Engineer: What surface does this antibody Fv cover on its target, a UPF0033 domain-containing protein from Pyrodictium delaneyi?

Target: MAQQGEVVDLRGKICPEPYVRAMKLLEQAPKGSVLRIVMDSWRRVIMLVSAVKALGMKVDVAKHDEKSFLITIEKSVEEKKEKS

Starting design: VH: QVQLTESGPGLVAPSQSLSITCTVSGFSLTDDHLHWVRQPPGKGLEWLVVIFDEGVTLYNSALKSRLSISKDNSKSQVFLKMNSLQTDDTAMYYCAREDTMEYWGQGTTLTVSS VL: DIELTQSPATLSVTPGDSVSLSCRASQSINRFLHWYQQKSHESPRLLIKYGNRLESGIPSRFSGSGSGTDFTLSINSVETEDFGMYFCQQNKRLKGTFGGGTKLEIK

Predicted complex (target, then binder):
Amino acid sequence: MAQQGEVVDLRGKICPEPYVRAMKLLEQAPKGSVLRIVMDSWRRVIMLVSAVKALGMKVDVAKHDEKSFLITIEKSVEEKKEKS
Amino acid sequence: QVQLTESGPGLVAPSQSLSITCTVSGFSLTDDHLHWVRQPPGKGLEWLVVIFDEGVTLYNSALKSRLSISKDNSKSQVFLKMNSLQTDDTAMYYCAREDTMEYWGQGTTLTVSS
Amino acid sequence: DIELTQSPATLSVTPGDSVSLSCRASQSINRFLHWYQQKSHESPRLLIKYGNRLESGIPSRFSGSGSGTDFTLSINSVETEDFGMYFCQQNKRLKGTFGGGTKLEIK
């Protein structure tokens, strides 16, 4: 069971690309859990938020520090459809 | 030198639609985000919307159904559109740059009146 | 959405007095609280960012404190140029919101 509330830090140059990592983490997260991700690239934050919204999941973006963002995603138990 | 300048029609009749423009210089709209904030006469500041460099938008929930925002990066302009105007939409409208809103335009007055 | 409640609504003082203005958030915003001054017929001016960081060019008589939900703007020895409106604003959530403001006026 993935721990709820734990923050996954995807700042800096990491492999695979932070957006790809975040999407994989979301796929693997238990339904009904909360995923918290830190990113420092606004472009990647926007990509993630757009993808999560397209999946019909709740997403929140907040400042983590002056140069980074905390993205909180609720993986809904009823979000099983892929919408385009 | 960062500069923001708002422009709009000044006076609009109730129930009509409005477009006001923020023209920016000294930075690129592809690199930064921009907020709209309004202030009714004698009242406080009300945050309306932010548009991010890649076009993602976040709206004030109470006004979301009447607002839309767009931009033209090549003209360095951001457009705020508001539908179904009422007299209580009368306000000074400001655009502001960055998370801490260090740079503000001078504002443009919108009066909604018959 | 996060609500910011400023108090008092109006604060009447004599130049030379020291004052404190309050801003309270409906949920924790850590230190993502910023203070603005607005004089008549002017755009807002950033005074303090992140709770306690004085913006460049702002007189040292201004200071900020607090974190979480309770924040204070302090002005030591108010000067005549300080009269006007003061707003707090949060950007912990990217849907930024402002408090209702405090009017600082001459007694």
């Amino acid at each position: 069971m993935a721990q709820q509330g734990e923050v996954v830090d995807l700042r800096g140059k990491i492999c695979p690309e932070p957006y790809v990592r975040a999407m994989k983490l979301l796929e693997q997260a238990p339904k009904g859990s909360v995923l918290r991700i830190v990113m420092d690239s606004w472009r990647r934050v926007i990509m993630l938020v757009s993808a999560v919204k397209a999946l019909g999941m709740k997403v929140d973006v907040a400042k983590h520090d002056e140069k980074s963002f905390l993205i909180t995603i609720e993986k809904s138990v009823e979000e099983k459809k892929e919408k385009s | 030198q960062v500069q923001l300048t708002e422009s709009g029609p000044g006076l609009v009749a109730p129930s009509q639609s409005l477009s006001i423009t923020c023209t920016v210089s000294g930075f690129s709209l592809t690199d930064d985000h921009l907020h709209w904030v309004r202030q009714p006469p004698g009242k406080g500041l009300e945050w309306l919307v932010v548009i991010f460099d890649e076009g993602v938008t976040l709206y004030n929930s109470a006004l979301k159904s009447r607002l839309s925002i767009s931009k033209d990066n090549s003209k360095s302009q951001v457009f705020l559109k508001m539908n179904s105007l009422q007299t209580d939409d009368t306000a000074m409208y400001y655009c502001a740059r960055e998370d801490t809103m260090e740079y503000w335009g001078q504002g443009t007055t919108l009066t909604v009146s018959s | 959405d996060i609500e910011l409640t400023q108090s008092p609504a109006t604060l009447s003082v004599t130049p030379g007095d020291s004052v404190s203005l309050s801003c309270r958030a409906s949920q924790s915003i850590n230190r993502f609280l910023h203070w603005y001054q607005q004089k008549s017929h002017e755009s807002p001016r950033l005074l303090i960012k992140y709770g306690n960081r004085l913006e460049s060019g702002i007189p040292s008589r201004f200071s900020g404190s607090g974190s979480g939900t309770d924040f204070t703007l302090s002005i030591n020895s108010v000067e005549t140029e300080d009269f006007g409106m003061y707003f707090c604003q949060q950007n912990k959530r990217l849907k930024g919101t402002f408090g209702g403001g405090t009017k600082l006026e001459i007694k």

Analyst: It covers a partly hydrophobic helix face, plus a strand and loop rich in charged residues. All structures and binding outcomes here are computed predictions, not assay measurements. HC and LC mark the binder's heavy and light chains, each numbered sequentially.

Engineer: With the starting design as the reference, what does HC E54F + LC R31Y do?

Analyst: HC Glu54 forms a salt bridge with target Arg43, while LC Arg31 has no steady contact. Predicted binding is essentially unchanged, so the reference stays. HC Phe54 lies against target Trp42, Arg43 and Ile46, and LC Tyr31 grazes target His64 and Asp65. New packing may simply offset the lost charge pair.

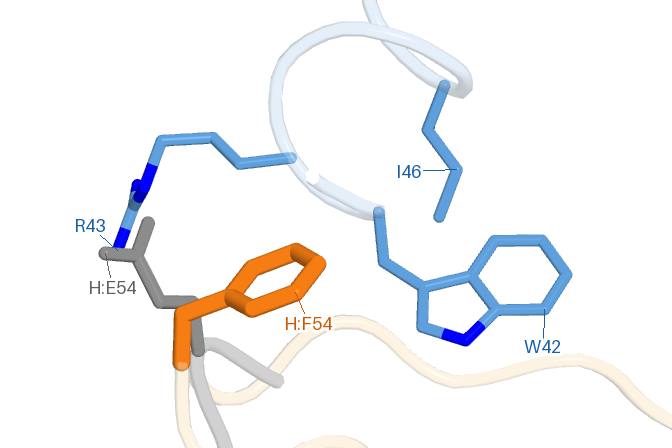
HC E54F beside target Trp42, Arg43 and Ile46, with the old side chain overlaid in gray, the new one orange and the target blue. Each close-up shows one of several predicted models, with close polar atoms joined by dashes; a bond that most other predictions lack is treated as absent in the text.

Engineer: And HC F52L + LC F32M?

Analyst: HC Phe52 rests on target Trp42 and Ile46, and LC Phe32 on target Lys63, His64 and Asp65. The pair is predicted to destabilize the complex greatly. No reliable pose emerges; flexible aliphatic chains may substitute poorly for flat rings.

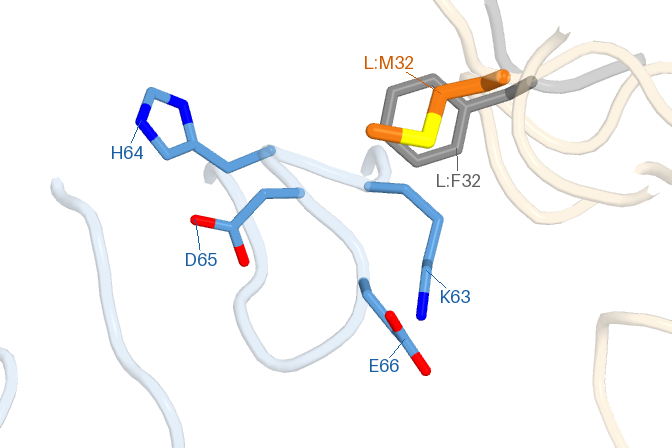
LC F32M with target Lys63 through Glu66.

Engineer: What about HC F52L + HC D99R?

Analyst: This replaces the same ring on the helix, along with HC Asp99, which pairs with target Lys63. It is a large predicted loss, with no dependable pose. Arginine might repel that lysine, though the missing ring could also be responsible.

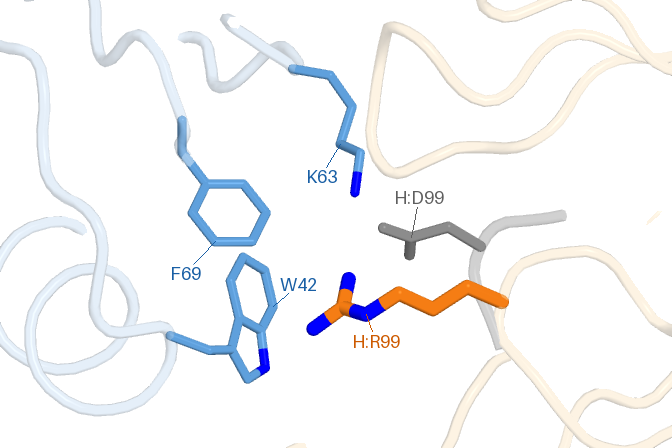
HC D99R with target Trp42, Lys63 and Phe69.

Engineer: How does HC E54F + HC L58I fare?

Analyst: HC Glu54 pairs with target Arg43, and HC Leu58 only brushes target Lys53. This step is predicted to boost binding and becomes the reference. HC Phe54 again covers target Trp42, Arg43 and Ile46, while HC Ile58 has no steady contact. A ring plausibly suits that hydrophobic patch, but the earlier step containing it is neutral, so the accompanying mutations seem to matter.

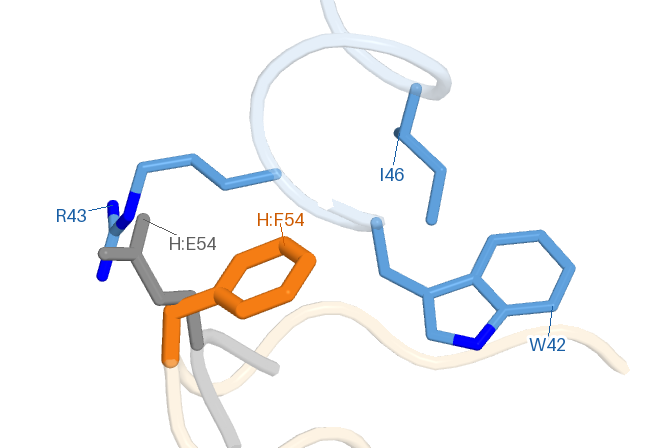
HC E54F, old overlaid on new, with target Trp42, Arg43 and Ile46.

Engineer: From there, what happens with HC F54G + HC D99W + LC F32Y?

Analyst: HC Phe54 covers the helix, HC Asp99 now hydrogen-bonds to target Trp42, and LC Phe32 lies along the strand. The calculation strongly disfavors this combination and leaves the pose uncertain. Glycine removes packing surface, and either larger side chain might crowd the interface.

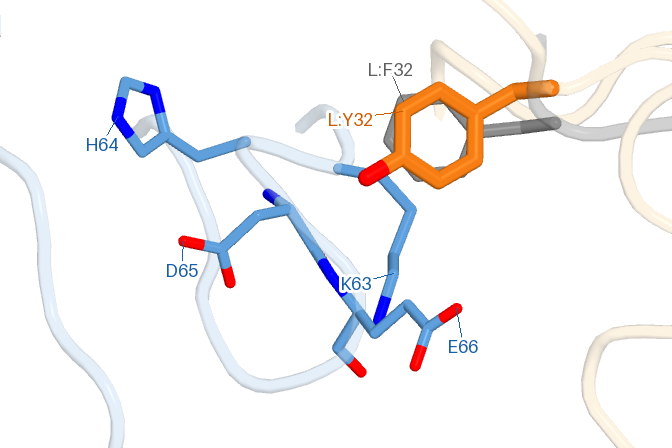
LC F32Y with target Lys63 through Glu66.

Engineer: And LC F32D + LC R93K?

Analyst: LC Phe32 touches target Lys63 through Asp65, and LC Arg93 makes a salt bridge with target Asp60. The step is expected to hurt badly. Without a trustworthy pose the cause is a guess, but lysine keeps its position's charge, whereas aspartate replaces a ring with an acid near target Asp65.

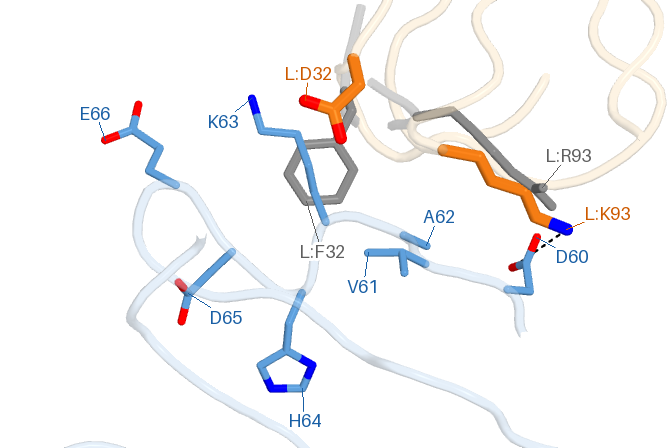
LC F32D + LC R93K with target Asp60 through Glu66.

Engineer: What comes of LC K92Y + LC R93K + LC K95P?

Analyst: LC Lys92 touches target Ala62 and shares a backbone hydrogen bond with target Lys63. LC Arg93 pairs with target Asp60, and LC Lys95 has no steady partner. The result is a large predicted gain and the new reference. LC Tyr92 retains those contacts and adds packing against target Lys63, while LC Lys93 keeps the salt bridge and reaches target Ala62. LC Pro95 stays off the target but may stiffen the loop. Fuller strand coverage is a plausible reason, though no mutation earns individual credit.

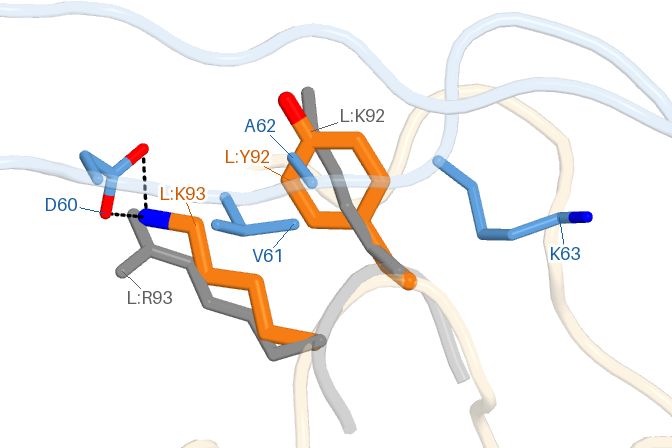
LC K92Y + LC R93K with target Asp60 through Lys63.

Engineer: What does LC F32L + LC Y50R + LC L94I do?

Analyst: LC Phe32 sits on the strand, LC Tyr50 on target Glu66, and LC Leu94 on target Trp42. These mutations are predicted to diminish binding sharply. The pose is unresolved; reshaping these contacts together may cost more than arginine could recover near the glutamate.

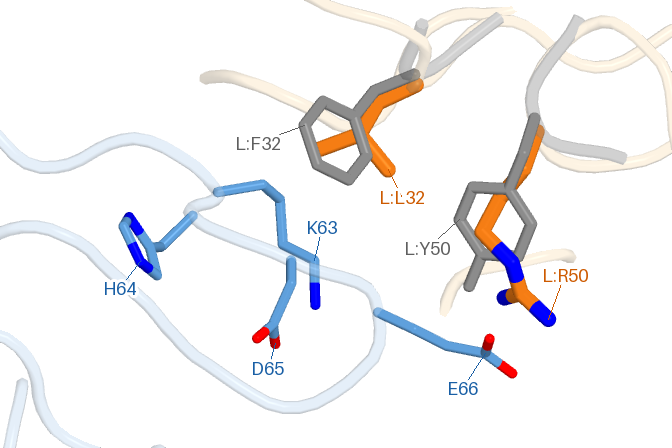
LC F32L + LC Y50R overlaid on the reference pose, with target Lys63 through Glu66.

Engineer: And HC F52Y + LC Y50K + LC L94T?

Analyst: HC Phe52 and LC Leu94 both meet target Trp42, and LC Tyr50 meets target Glu66. The set is heavily disfavored by the calculation, with no reliable pose. Hydroxyl groups may be unwelcome around the tryptophan, or the lost tyrosine packing may matter.

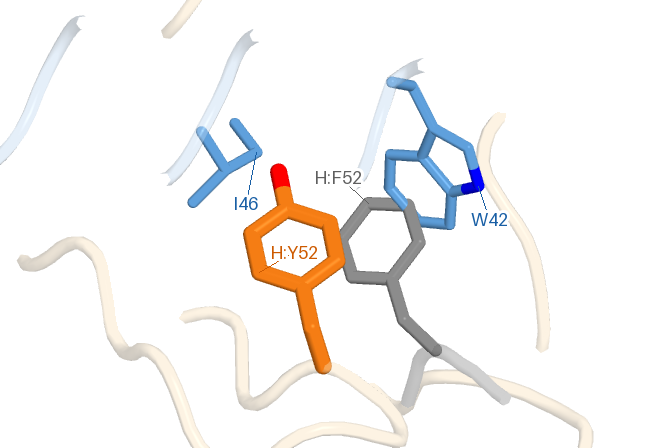
HC F52Y with target Trp42 and Ile46.

Engineer: How about HC H33N + LC F32L + LC Y50F?

Analyst: HC His33 grazes target Trp42, LC Phe32 spans target Lys63 through Asp65, and LC Tyr50 touches target Glu66. A large predicted loss follows. HC Asn33 and LC Phe50 preserve their contacts, but LC Leu32 reaches only target Lys63, and HC Phe52 loses target Ile46. Thinner packing on both strand and helix may explain it.

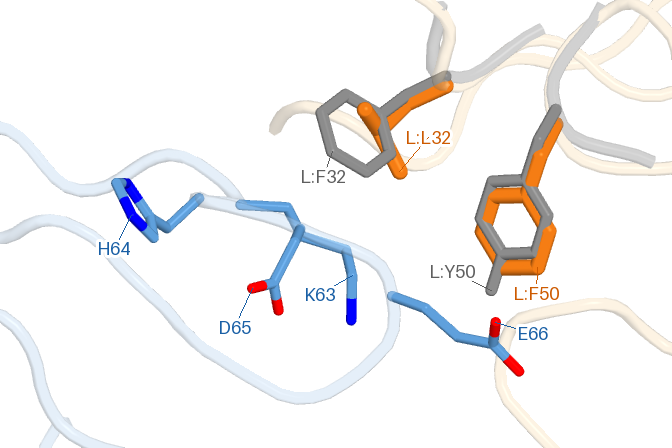
LC F32L + LC Y50F with target Lys63 through Glu66.

Engineer: What of HC F54W + HC D99E + LC F32S?

Analyst: HC Phe54 lies on the helix, HC Asp99 hydrogen-bonds to target Trp42, and LC Phe32 covers the strand. This step is predicted to destabilize the complex severely, and no clear pose results. Serine is probably too small to replace a ring, and the larger HC residues may also fit poorly.

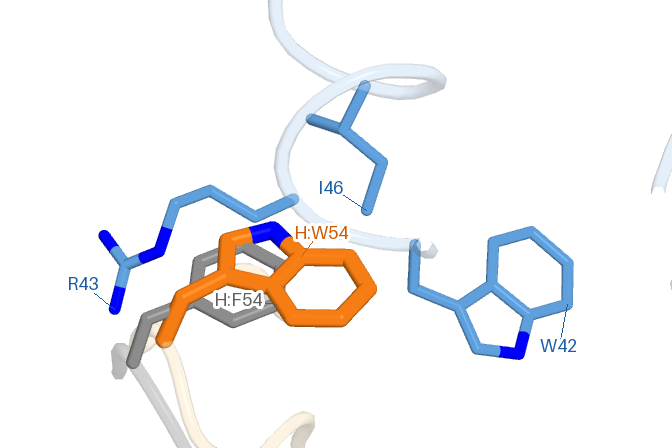
HC F54W overlaid on the reference pose, with target Trp42, Arg43 and Ile46.

Engineer: And LC F32I + LC R53I?

Analyst: LC Phe32 spans target Lys63 through Asp65, and LC Arg53 forms a salt bridge with target Glu66. The pair is expected to hurt greatly. LC Ile32 touches only target Lys63 and LC Ile53 has no lasting contact, so reduced packing and the missing charge pair may both contribute.

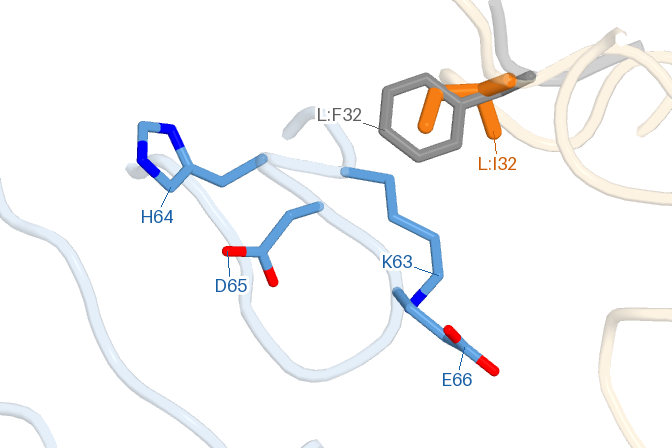
LC F32I with target Lys63 through Glu66.

Engineer: What happens with HC F52W + LC K93N?

Analyst: HC Phe52 rests on target Trp42 and Ile46, while LC Lys93 engages target Asp60 and Ala62. The predicted loss is large, and the pose uncertain. Tryptophan may be too bulky, and neutral asparagine cannot keep the salt bridge.

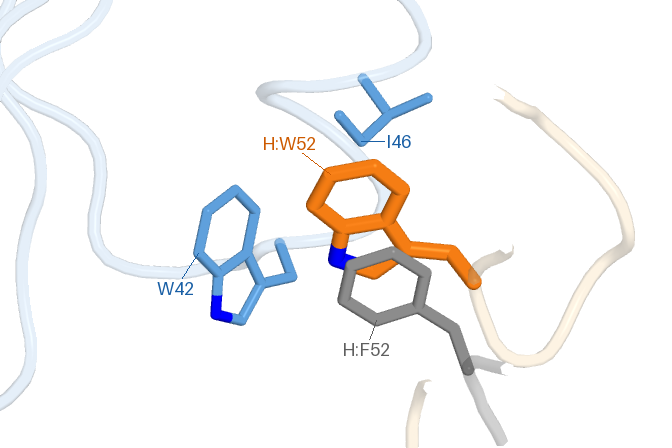
HC F52W with target Trp42 and Ile46.

Engineer: How about LC N30R + LC G96L?

Analyst: Neither LC Asn30 nor LC Gly96 steadily touches the target. The step is predicted to stabilize the complex and becomes the reference. LC Arg30 hydrogen-bonds to the backbone of target Lys63 and His64. Elsewhere, LC Arg31 gains a salt bridge with target Glu66, and HC Asp99 loses its bond to target Trp42. Arginine's reach may help secure the strand; contacts reveal no role for LC Leu96.

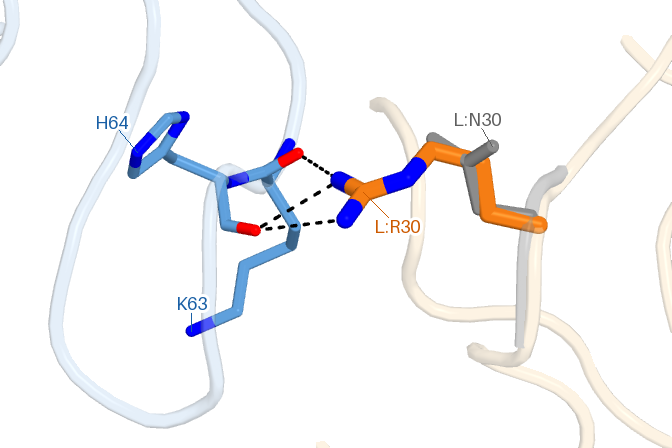
LC N30R with target Lys63 and His64.

Engineer: And LC Y50E + LC R53N + LC Y92T?

Analyst: LC Tyr50 and LC Arg53 engage target Glu66, and LC Tyr92 holds target Ala62 and Lys63. The combination is predicted to diminish binding greatly. The pose changes, LC Glu50 and LC Asn53 lack steady contacts, and LC Thr92 merely brushes target Trp42 and Arg43. Removing a positive charge and adding a negative one near target Glu66 may help dislodge the binder.

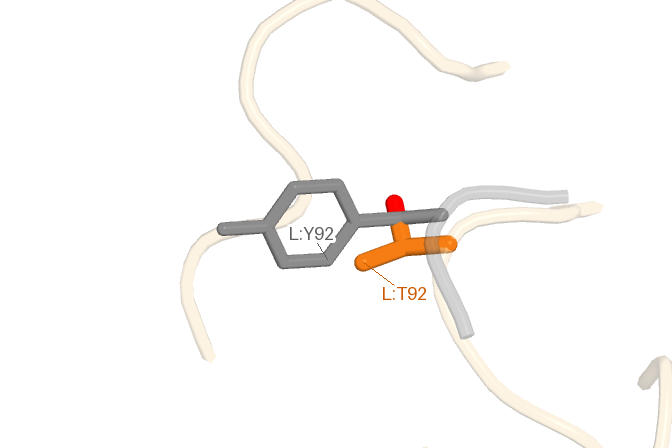
LC Y92T, old overlaid on new, with no target residue close enough to draw.

Engineer: Which design is best overall?

Analyst: The one carrying HC E54F + HC L58I + LC N30R + LC K92Y + LC R93K + LC K95P + LC G96L, a large predicted gain over the start, with a confidently modelled interface.

Final design: VH: QVQLTESGPGLVAPSQSLSITCTVSGFSLTDDHLHWVRQPPGKGLEWLVVIFDFGVTIYNSALKSRLSISKDNSKSQVFLKMNSLQTDDTAMYYCAREDTMEYWGQGTTLTVSS VL: DIELTQSPATLSVTPGDSVSLSCRASQSIRRFLHWYQQKSHESPRLLIKYGNRLESGIPSRFSGSGSGTDFTLSINSVETEDFGMYFCQQNYKLPLTFGGGTKLEIK

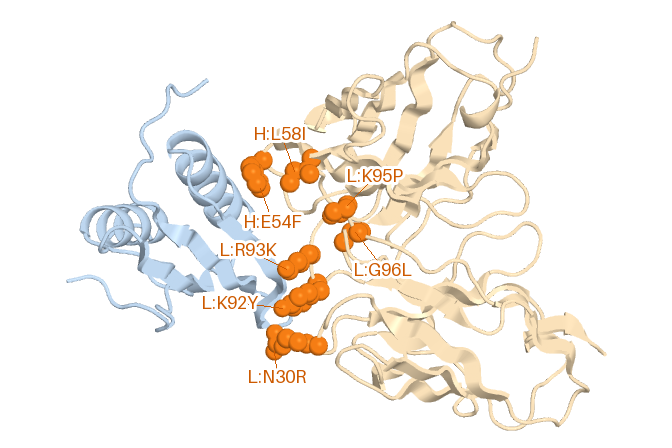
The final complex, with the target pale blue, the binder pale orange and mutated side chains as orange spheres.

Engineer: So what does this target want from a binder?

Analyst: The predictions favor hydrophobic cover for target Trp42 and Ile46, supplied by HC Phe52, HC Phe54, HC Val56 and LC Leu94. Along the strand they favor the rings of LC Phe32 and LC Tyr92, with hydrogen bonds to the target backbone from LC Tyr92's main chain and LC Arg30. The target's acids suit positive partners: LC Lys93 for target Asp60, and LC Arg31 and LC Arg53 for target Glu66, with LC Tyr50 packed alongside.

They argue against removing those charges or replacing HC Phe52, LC Phe32 or LC Tyr50. Every such step is a large predicted loss, even with another aromatic residue, although each includes other mutations that may share the blame.